Designing a nanobody against a bacterial HPt domain

The target is a bacterial protein containing an HPt (histidine phosphotransfer) domain. The site is mostly helical, with hydrophobic side chains set among many acidic ones and two aspartates supplied by a loop.

Target sequence: MSEGNELIDMEEILEIMDNDLELINECFQDFMNEYPQMLKNIQNAILSGDAKGLDSHAHKLKGSLRYLAASKTADIASKLEYKGKTGELEGTESILETLSESCEKLKVFMNAYKS

Starting nanobody sequence: EVQLVESGGGLVQAGGSLRLSCAASGRTDEIYRMGWFRQAPGKERTFVARIFLRVGRTYYADSVKGRFTISRDNAKNTVYLQMNSLKPEDTAIYYCAAKALDDPGGIYAYWGQGTQVTVSS

Backbone model:
């Protein structure tokens, strides 16, 4: 059943998706297919010292997570977005690890939800 | 912070076709859904079609299904409404609408100014 705001706020995602469960499943599949590349783009920006790229790529992932009502994970992405905006890149590798782990938990949840 | 501009309306004979466009500008990366509504003279605004931009899922009112097609060009932040087999009862002002999620999190609705479609018998 729904776990409230643990990973995905199911009440909020139903509001965003017009109570269409098939649409939710399509959006879950889209996210599961896309987030690994989004994380790789963030990693590459960090490794190359590309603050503008970090800002842009973290912003895109944050938007995708908010679209799924995954606010806890979106807040992690927002920290990377902020680091990109300020150009202060220390600590970004640790934040990226936390974000990656949270996205993997989302994937597990989404796979269990589809069943 | 999102602006929507419709175009493509006009006068057409019954059985004809028109294609409406709605271009979004401003903070368009926050838009997750766009669509069309219409308002005939003296009547309430009613749903026509919408599209969820992430996955392209579309929805239509029963009265237009099979005749109208909504589509998107995400690179141009534009949606289209292809209207075929037009009938006099399709005469209305057509409004573009969008929904967006903003930071720190809220759902906001935006509306265009409308474009007139008139279908003569």

All structures and binding outcomes here are computational estimates, and none has been measured. Residues are numbered sequentially along each chain, not by an antibody scheme.

At the start, the nanobody's CDR1 loop lays Tyr32 against target Ile16 and Tyr67. CDR2 reaches across the target from Met17 to Asp30, and CDR3 sets Leu101 beside target Arg66. Each candidate is made from, and compared with, the working design, meaning the best one so far.

1. What happens with tyrosine in place of the nanobody's Val55 and proline in place of Asp102? Result: The pair is expected to hurt. Val55 rests against target Glu26, Cys27 and Asp30; tyrosine leaves Glu26, reaches Leu23 and hydrogen-bonds to Asp30. Proline loses a backbone hydrogen bond to target Arg66, and the salt bridge from nanobody Arg57 to target Glu22 also goes. Either replacement could be responsible, and neither is kept.

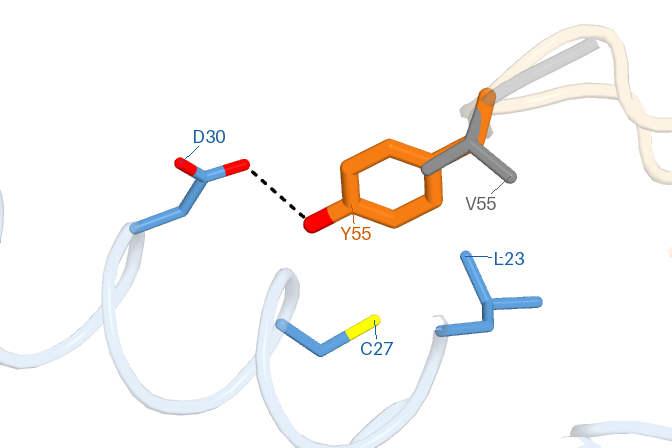
Tyrosine (orange) in place of Val55 (gray), with target Leu23, Cys27 and Asp30 in blue and the old binder laid onto the new pose. Throughout, dashed lines are the polar contacts of just the one model drawn; the discussion ignores those that don't recur across predictions.

2. How does the design fare with leucine in place of Tyr32 and glutamine in place of Arg54? Result: This is expected to hurt greatly. Leucine still meets target Ile16 and Tyr67. Glutamine retains contact with target Tyr67 but loses arginine's salt bridge to Asp30 and hydrogen bond to Ser64. The cost of these polar losses cannot be separated here from that of removing the aromatic ring. The working design stays.

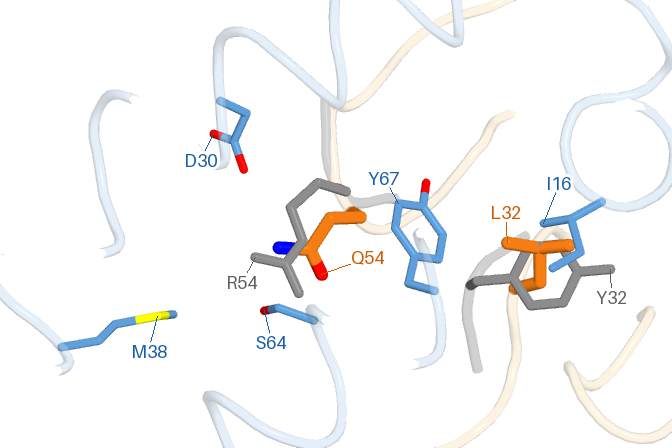
Glutamine in place of Arg54 and leucine in place of Tyr32, with target Ile16, Asp30, Ser64 and Tyr67.

3. What follows from lysine in place of Phe52 and glutamine in place of Asp103? Result: The replacements are expected to hurt severely and are dropped. Phe52 lies against target Met17, Asp18 and Leu23, whereas Asp103 only grazes the target. The candidate cannot be placed reliably, so its contacts are unknown. Putting a charge against methionine and leucine is a plausible cause.

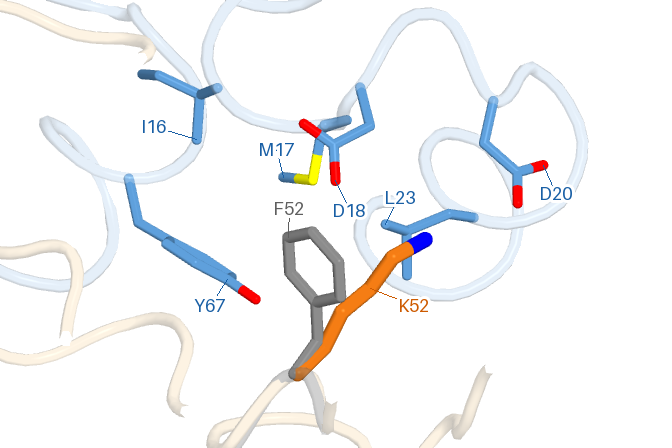
Lysine in place of Phe52, laid onto the earlier design's pose, with target Met17, Asp18 and Leu23.

4. What about tryptophan in place of Leu101 and tyrosine in place of Asp102? Result: Together they are expected to hurt. Tryptophan keeps leucine's contacts with target Arg66 and Tyr67 but misses Ile16. Tyrosine gives up the backbone hydrogen bond to target Arg66 and finds no lasting partner. The larger side chains thus engage less of the site, and neither is retained.

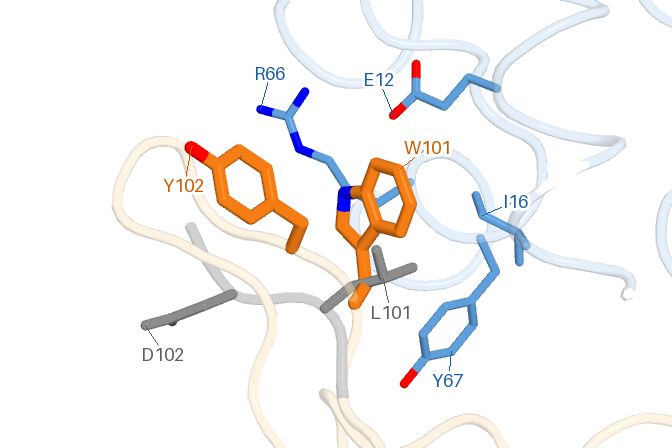
Tryptophan in place of Leu101 and tyrosine in place of Asp102, with target Ile16, Arg66 and Tyr67.

5. What is the effect of glycine in place of Arg57 and methionine in place of Gly106? Result: These changes are expected to hurt badly and are discarded. Arg57 forms salt bridges with target Asp20, Glu22 and Glu26, while Gly106 has no stable contact. No dependable model of the new complex emerges, but glycine cannot offer that acidic cluster a positive charge, which may explain the decline.

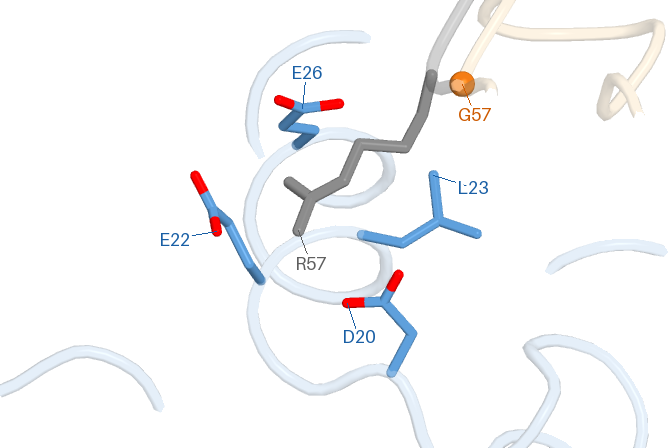
Glycine in place of Arg57, with target Asp20, Glu22, Leu23 and Glu26.

6. What happens with isoleucine in place of Tyr32 and tryptophan in place of Gly105? Result: The combination is expected to hurt a great deal. Isoleucine stays against target Tyr67 and adds a backbone hydrogen bond there, but loses Ile16. Tryptophan settles on target Glu15, which nanobody Ile107 no longer touches. Lost hydrophobic contact or a less flexible CDR3 could be to blame, and the working design stands.

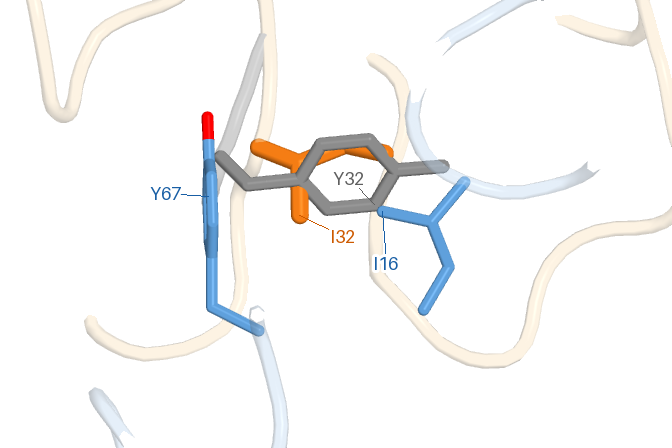
Isoleucine in place of Tyr32, with target Ile16 and Tyr67.

7. How do valine in place of Tyr32 and histidine in place of Arg54 fare? Result: They are expected to hurt greatly and are set aside. Valine touches target Tyr67, but neither it nor nanobody Leu101 now reaches target Ile16. Histidine trades the salt bridge to target Asp30 for a hydrogen bond and loses Ser64. Poorer coverage of target Ile16 may contribute, and new polar contacts elsewhere do not compensate.

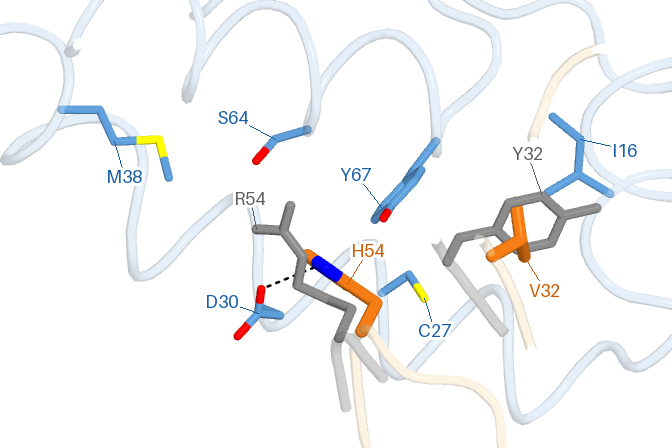
Histidine in place of Arg54 and valine in place of Tyr32, with target Ile16, Cys27, Asp30 and Tyr67.

8. What about asparagine in place of Arg50 and arginine in place of Lys99? Result: This pair is expected to help. Asparagine gives up the salt bridge to target Asp18, and Arg99 takes it over, where lysine had no steady contact. Nanobody Phe52 also gains target Cys27. Reaching the aspartate from CDR3 may seat the nanobody better, though neither replacement is tested alone. Both enter the working design.

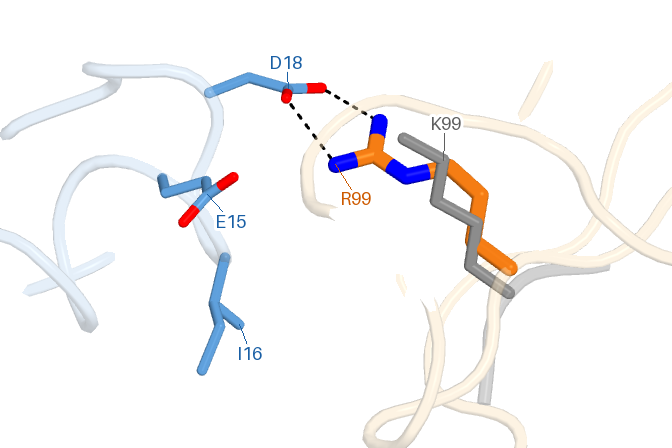
Arginine in place of Lys99, with target Glu15, Ile16 and Asp18.

9. What follows from phenylalanine in place of both Val55 and Gly105? Result: The two rings are expected to hurt severely. Phe55 keeps valine's partners and adds target Leu23. Phe105 exchanges glycine's backbone hydrogen bond to target Glu15 for packing against Glu12, Glu15 and Ile16. The added contacts do not explain so large a decline, and the candidate is dropped.

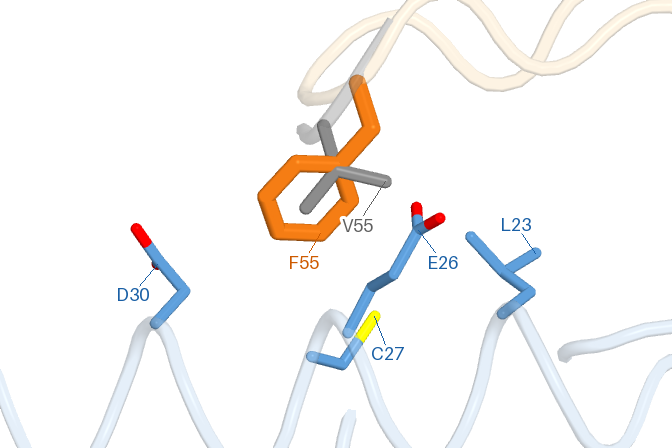
Phenylalanine in place of Val55, with target Leu23, Glu26, Cys27 and Asp30.

10. What is the effect of lysine in place of Arg54 and glutamate in place of Asp102? Result: Little change is expected. Lysine preserves the contacts with target Asp30 and Tyr67, losing the hydrogen bond to Ser64 but adding a salt bridge to Glu34. Glutamate loses the salt bridge that Asp102 now makes with target Arg66. Gains and losses may cancel, or all may be minor. The working design is unchanged.

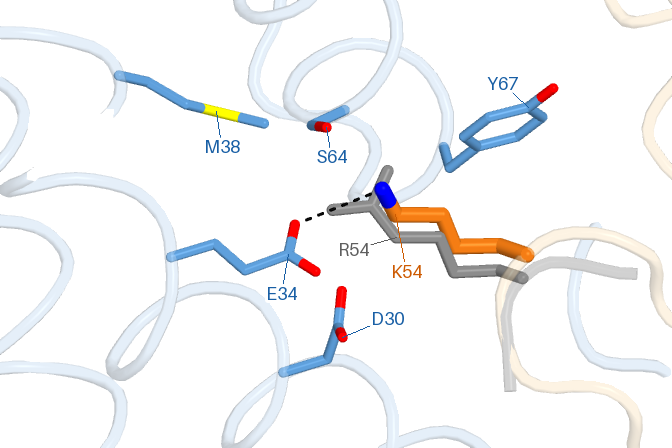
Lysine in place of Arg54, with target Asp30, Glu34, Ser64 and Tyr67.

11. What happens with arginine in place of Asn50 and proline in place of Asp102? Result: This is expected neither to help nor to hurt. Arg50 regains its salt bridge to target Asp18, and proline swaps the salt bridge to target Arg66 for a backbone hydrogen bond. Among other shifts, nanobody Asp103 pairs with target Lys62, while Phe52 loses target Cys27 and Arg54 its bridge to target Asp30. The rearrangement brings no net gain and is not adopted.

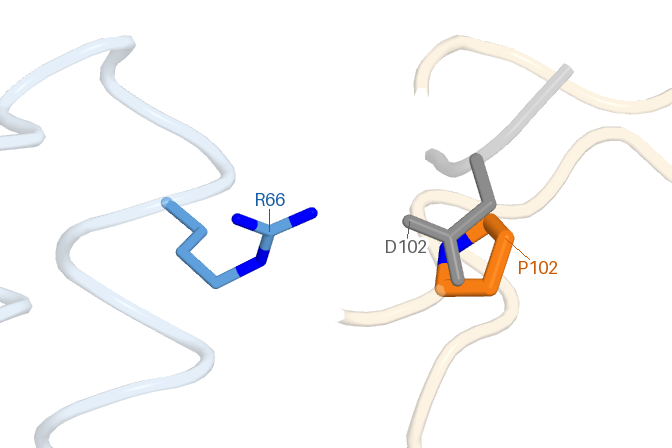
Proline in place of Asp102, with target Arg66.

12. How do glycine in place of Asp103 and arginine in place of Gly105 fare? Result: They are expected to help, and both are carried forward. Position 103 has no stable target contact before or after. Where Gly105 made a backbone hydrogen bond to target Glu15, arginine lies along Glu12, Glu15 and Ile16 and forms a salt bridge with Glu12. Both replacements make CDR3 more positive, so either may suit this acidic surface.

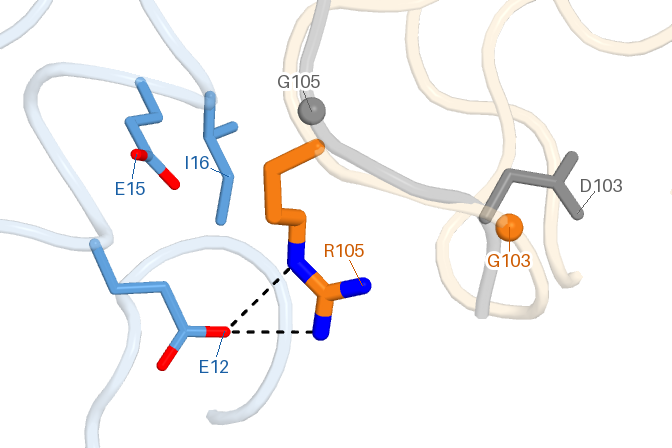
Arginine in place of Gly105 and glycine in place of Asp103, with target Glu12, Glu15 and Ile16.

13. What about leucine in place of Tyr32 and lysine in place of Val55? Result: These are expected to hurt badly and are not kept. Leucine holds target Ile16 and adds Tyr67. Lysine forms a salt bridge with target Asp30 but abandons Glu26 and Cys27, and nanobody Phe52 loses target Ile16 and Cys27. New charge pairs apparently cannot make up for disturbed packing.

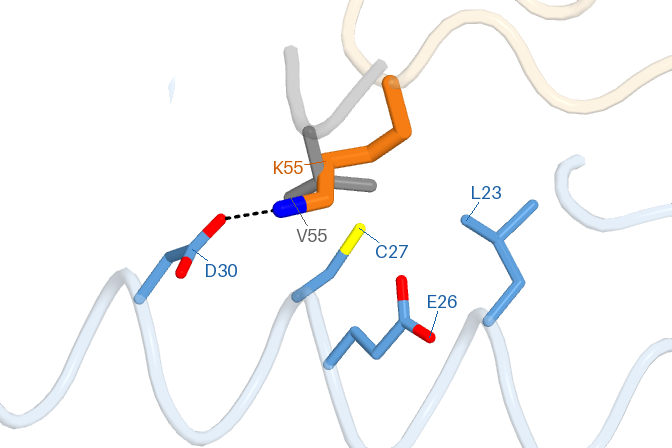
Lysine in place of Val55, with target Leu23, Glu26, Cys27 and Asp30.

14. What follows from glutamate in place of Arg54 and lysine in place of Arg105? Result: Predicted binding is about the same, so the working design stays. Lysine reproduces arginine's contacts, including the salt bridge to target Glu12. Glutamate loses the hydrogen bond to target Ser64 and sits near the like charge of Asp30, but still meets Tyr67. This suggests that position 54 need not be positive.

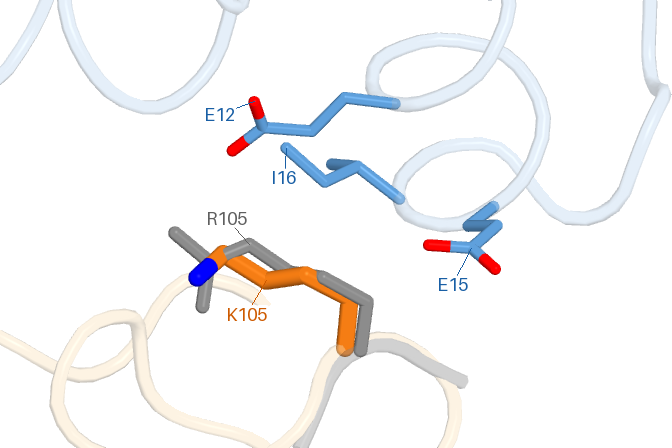
Lysine in place of Arg105, with target Glu12, Glu15 and Ile16.

15. What is the effect of glycine in place of Arg33 and threonine in place of Arg57? Result: Removing these arginines is expected to hurt. Glycine loses the salt bridge to target Asp18. Threonine still touches target Leu23 and hydrogen-bonds to Glu26, but the salt bridges to Asp20, Glu22 and Glu26 disappear. Poorer charge matching is the likely cost, and both arginines remain.

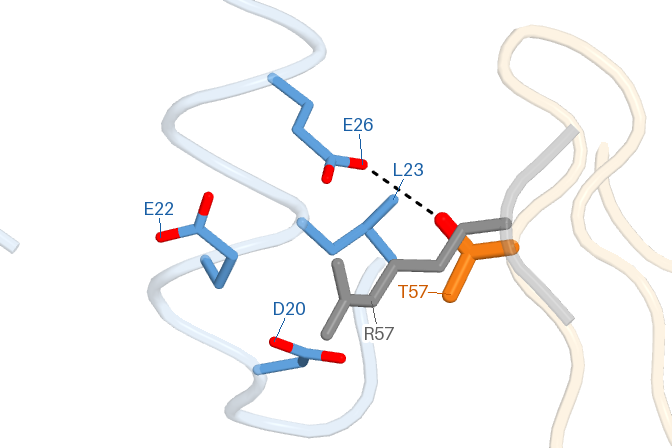
Threonine in place of Arg57, with target Asp20, Glu22, Leu23 and Glu26.

16. What happens with leucine in place of both Phe52 and Val55? Result: The change is expected to hurt greatly and is rejected. Phe52 spans target Ile16, Met17, Leu23, Cys27 and Tyr67, with Val55 nearby on target Glu26, Cys27 and Asp30. The candidate's position on the target is too uncertain to read contacts from. Since leucine is also hydrophobic, shape probably matters at one or both positions.

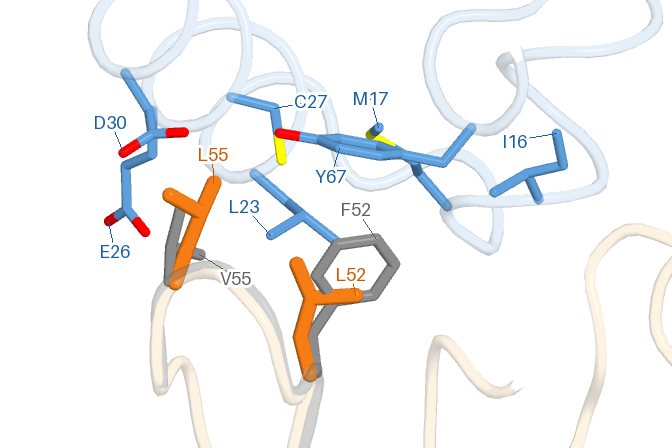
Leucine in place of Phe52 and Val55, laid onto the earlier design's pose, with target Ile16, Met17, Leu23, Cys27 and Asp30.

17. How do isoleucine in place of Tyr32 and tryptophan in place of Leu101 fare? Result: The pair is expected to hurt severely. Isoleucine only brushes target Ile16, where tyrosine rested, while tryptophan retains leucine's partners, target Arg66 and Tyr67. Nanobody Phe52 also loses target Ile16, and nanobody Glu30 its salt bridge to target Arg66. The disturbance seems to spread beyond the replaced residues, and neither is kept.

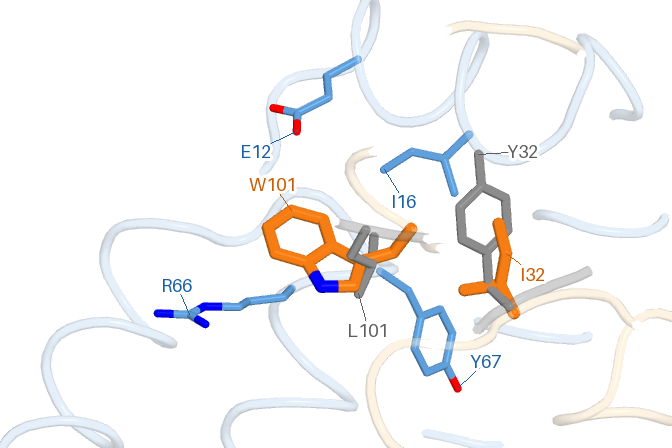
Tryptophan in place of Leu101 and isoleucine in place of Tyr32, with target Ile16, Arg66 and Tyr67.

18. What about tyrosine in place of Arg33 and tryptophan in place of Val55? Result: Together they are expected to hurt a great deal. Tyrosine forfeits the salt bridge to target Asp18 and makes only glancing contact. Tryptophan keeps target Cys27 and Asp30 but loses Glu26. Lost charge, excess bulk or both may be responsible, and the working design stands.

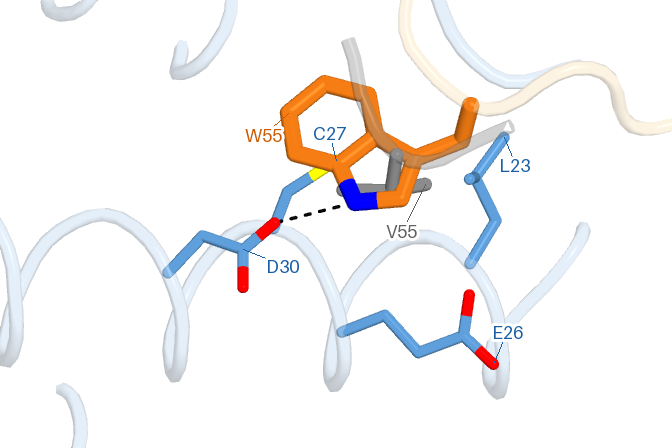
Tryptophan in place of Val55, with target Leu23, Glu26, Cys27 and Asp30.

The best design overall is candidate 12, with asparagine in place of Arg50, arginine in place of Lys99, glycine in place of Asp103 and arginine in place of Gly105. It is predicted to bind better than the start, and its interface is modelled with confidence.

Final sequence: EVQLVESGGGLVQAGGSLRLSCAASGRTDEIYRMGWFRQAPGKERTFVANIFLRVGRTYYADSVKGRFTISRDNAKNTVYLQMNSLKPEDTAIYYCAARALDGPRGIYAYWGQGTQVTVSS

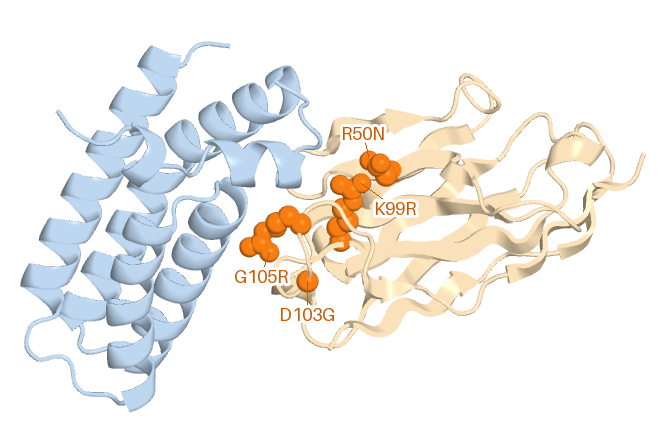
The whole final complex, with the target pale blue, the nanobody pale orange and side chains that differ from the start as orange spheres.

The predictions favor a binder that surrounds well-fitted hydrophobic contacts with positive charge. Nanobody Arg33 and Arg99 pair with target Asp18, Arg57 serves target Asp20, Glu22 and Glu26, and arginine or lysine at 105 reaches target Glu12. For packing, they favor aromatic Phe52 across the hydrophobic patch, Tyr32 on target Ile16, compact Val55 beside target Cys27, and Leu101 against target Arg66 and Tyr67. Nanobody positions 54 and 102 appear more tolerant.

They disfavor aliphatic substitutes for Tyr32, loss of the Phe52 ring, larger side chains at 55, bulky aromatics at 101 or 105, and removal of Arg33 or Arg57. Because every candidate carries two replacements, these preferences are inferred from recurring patterns rather than isolated effects.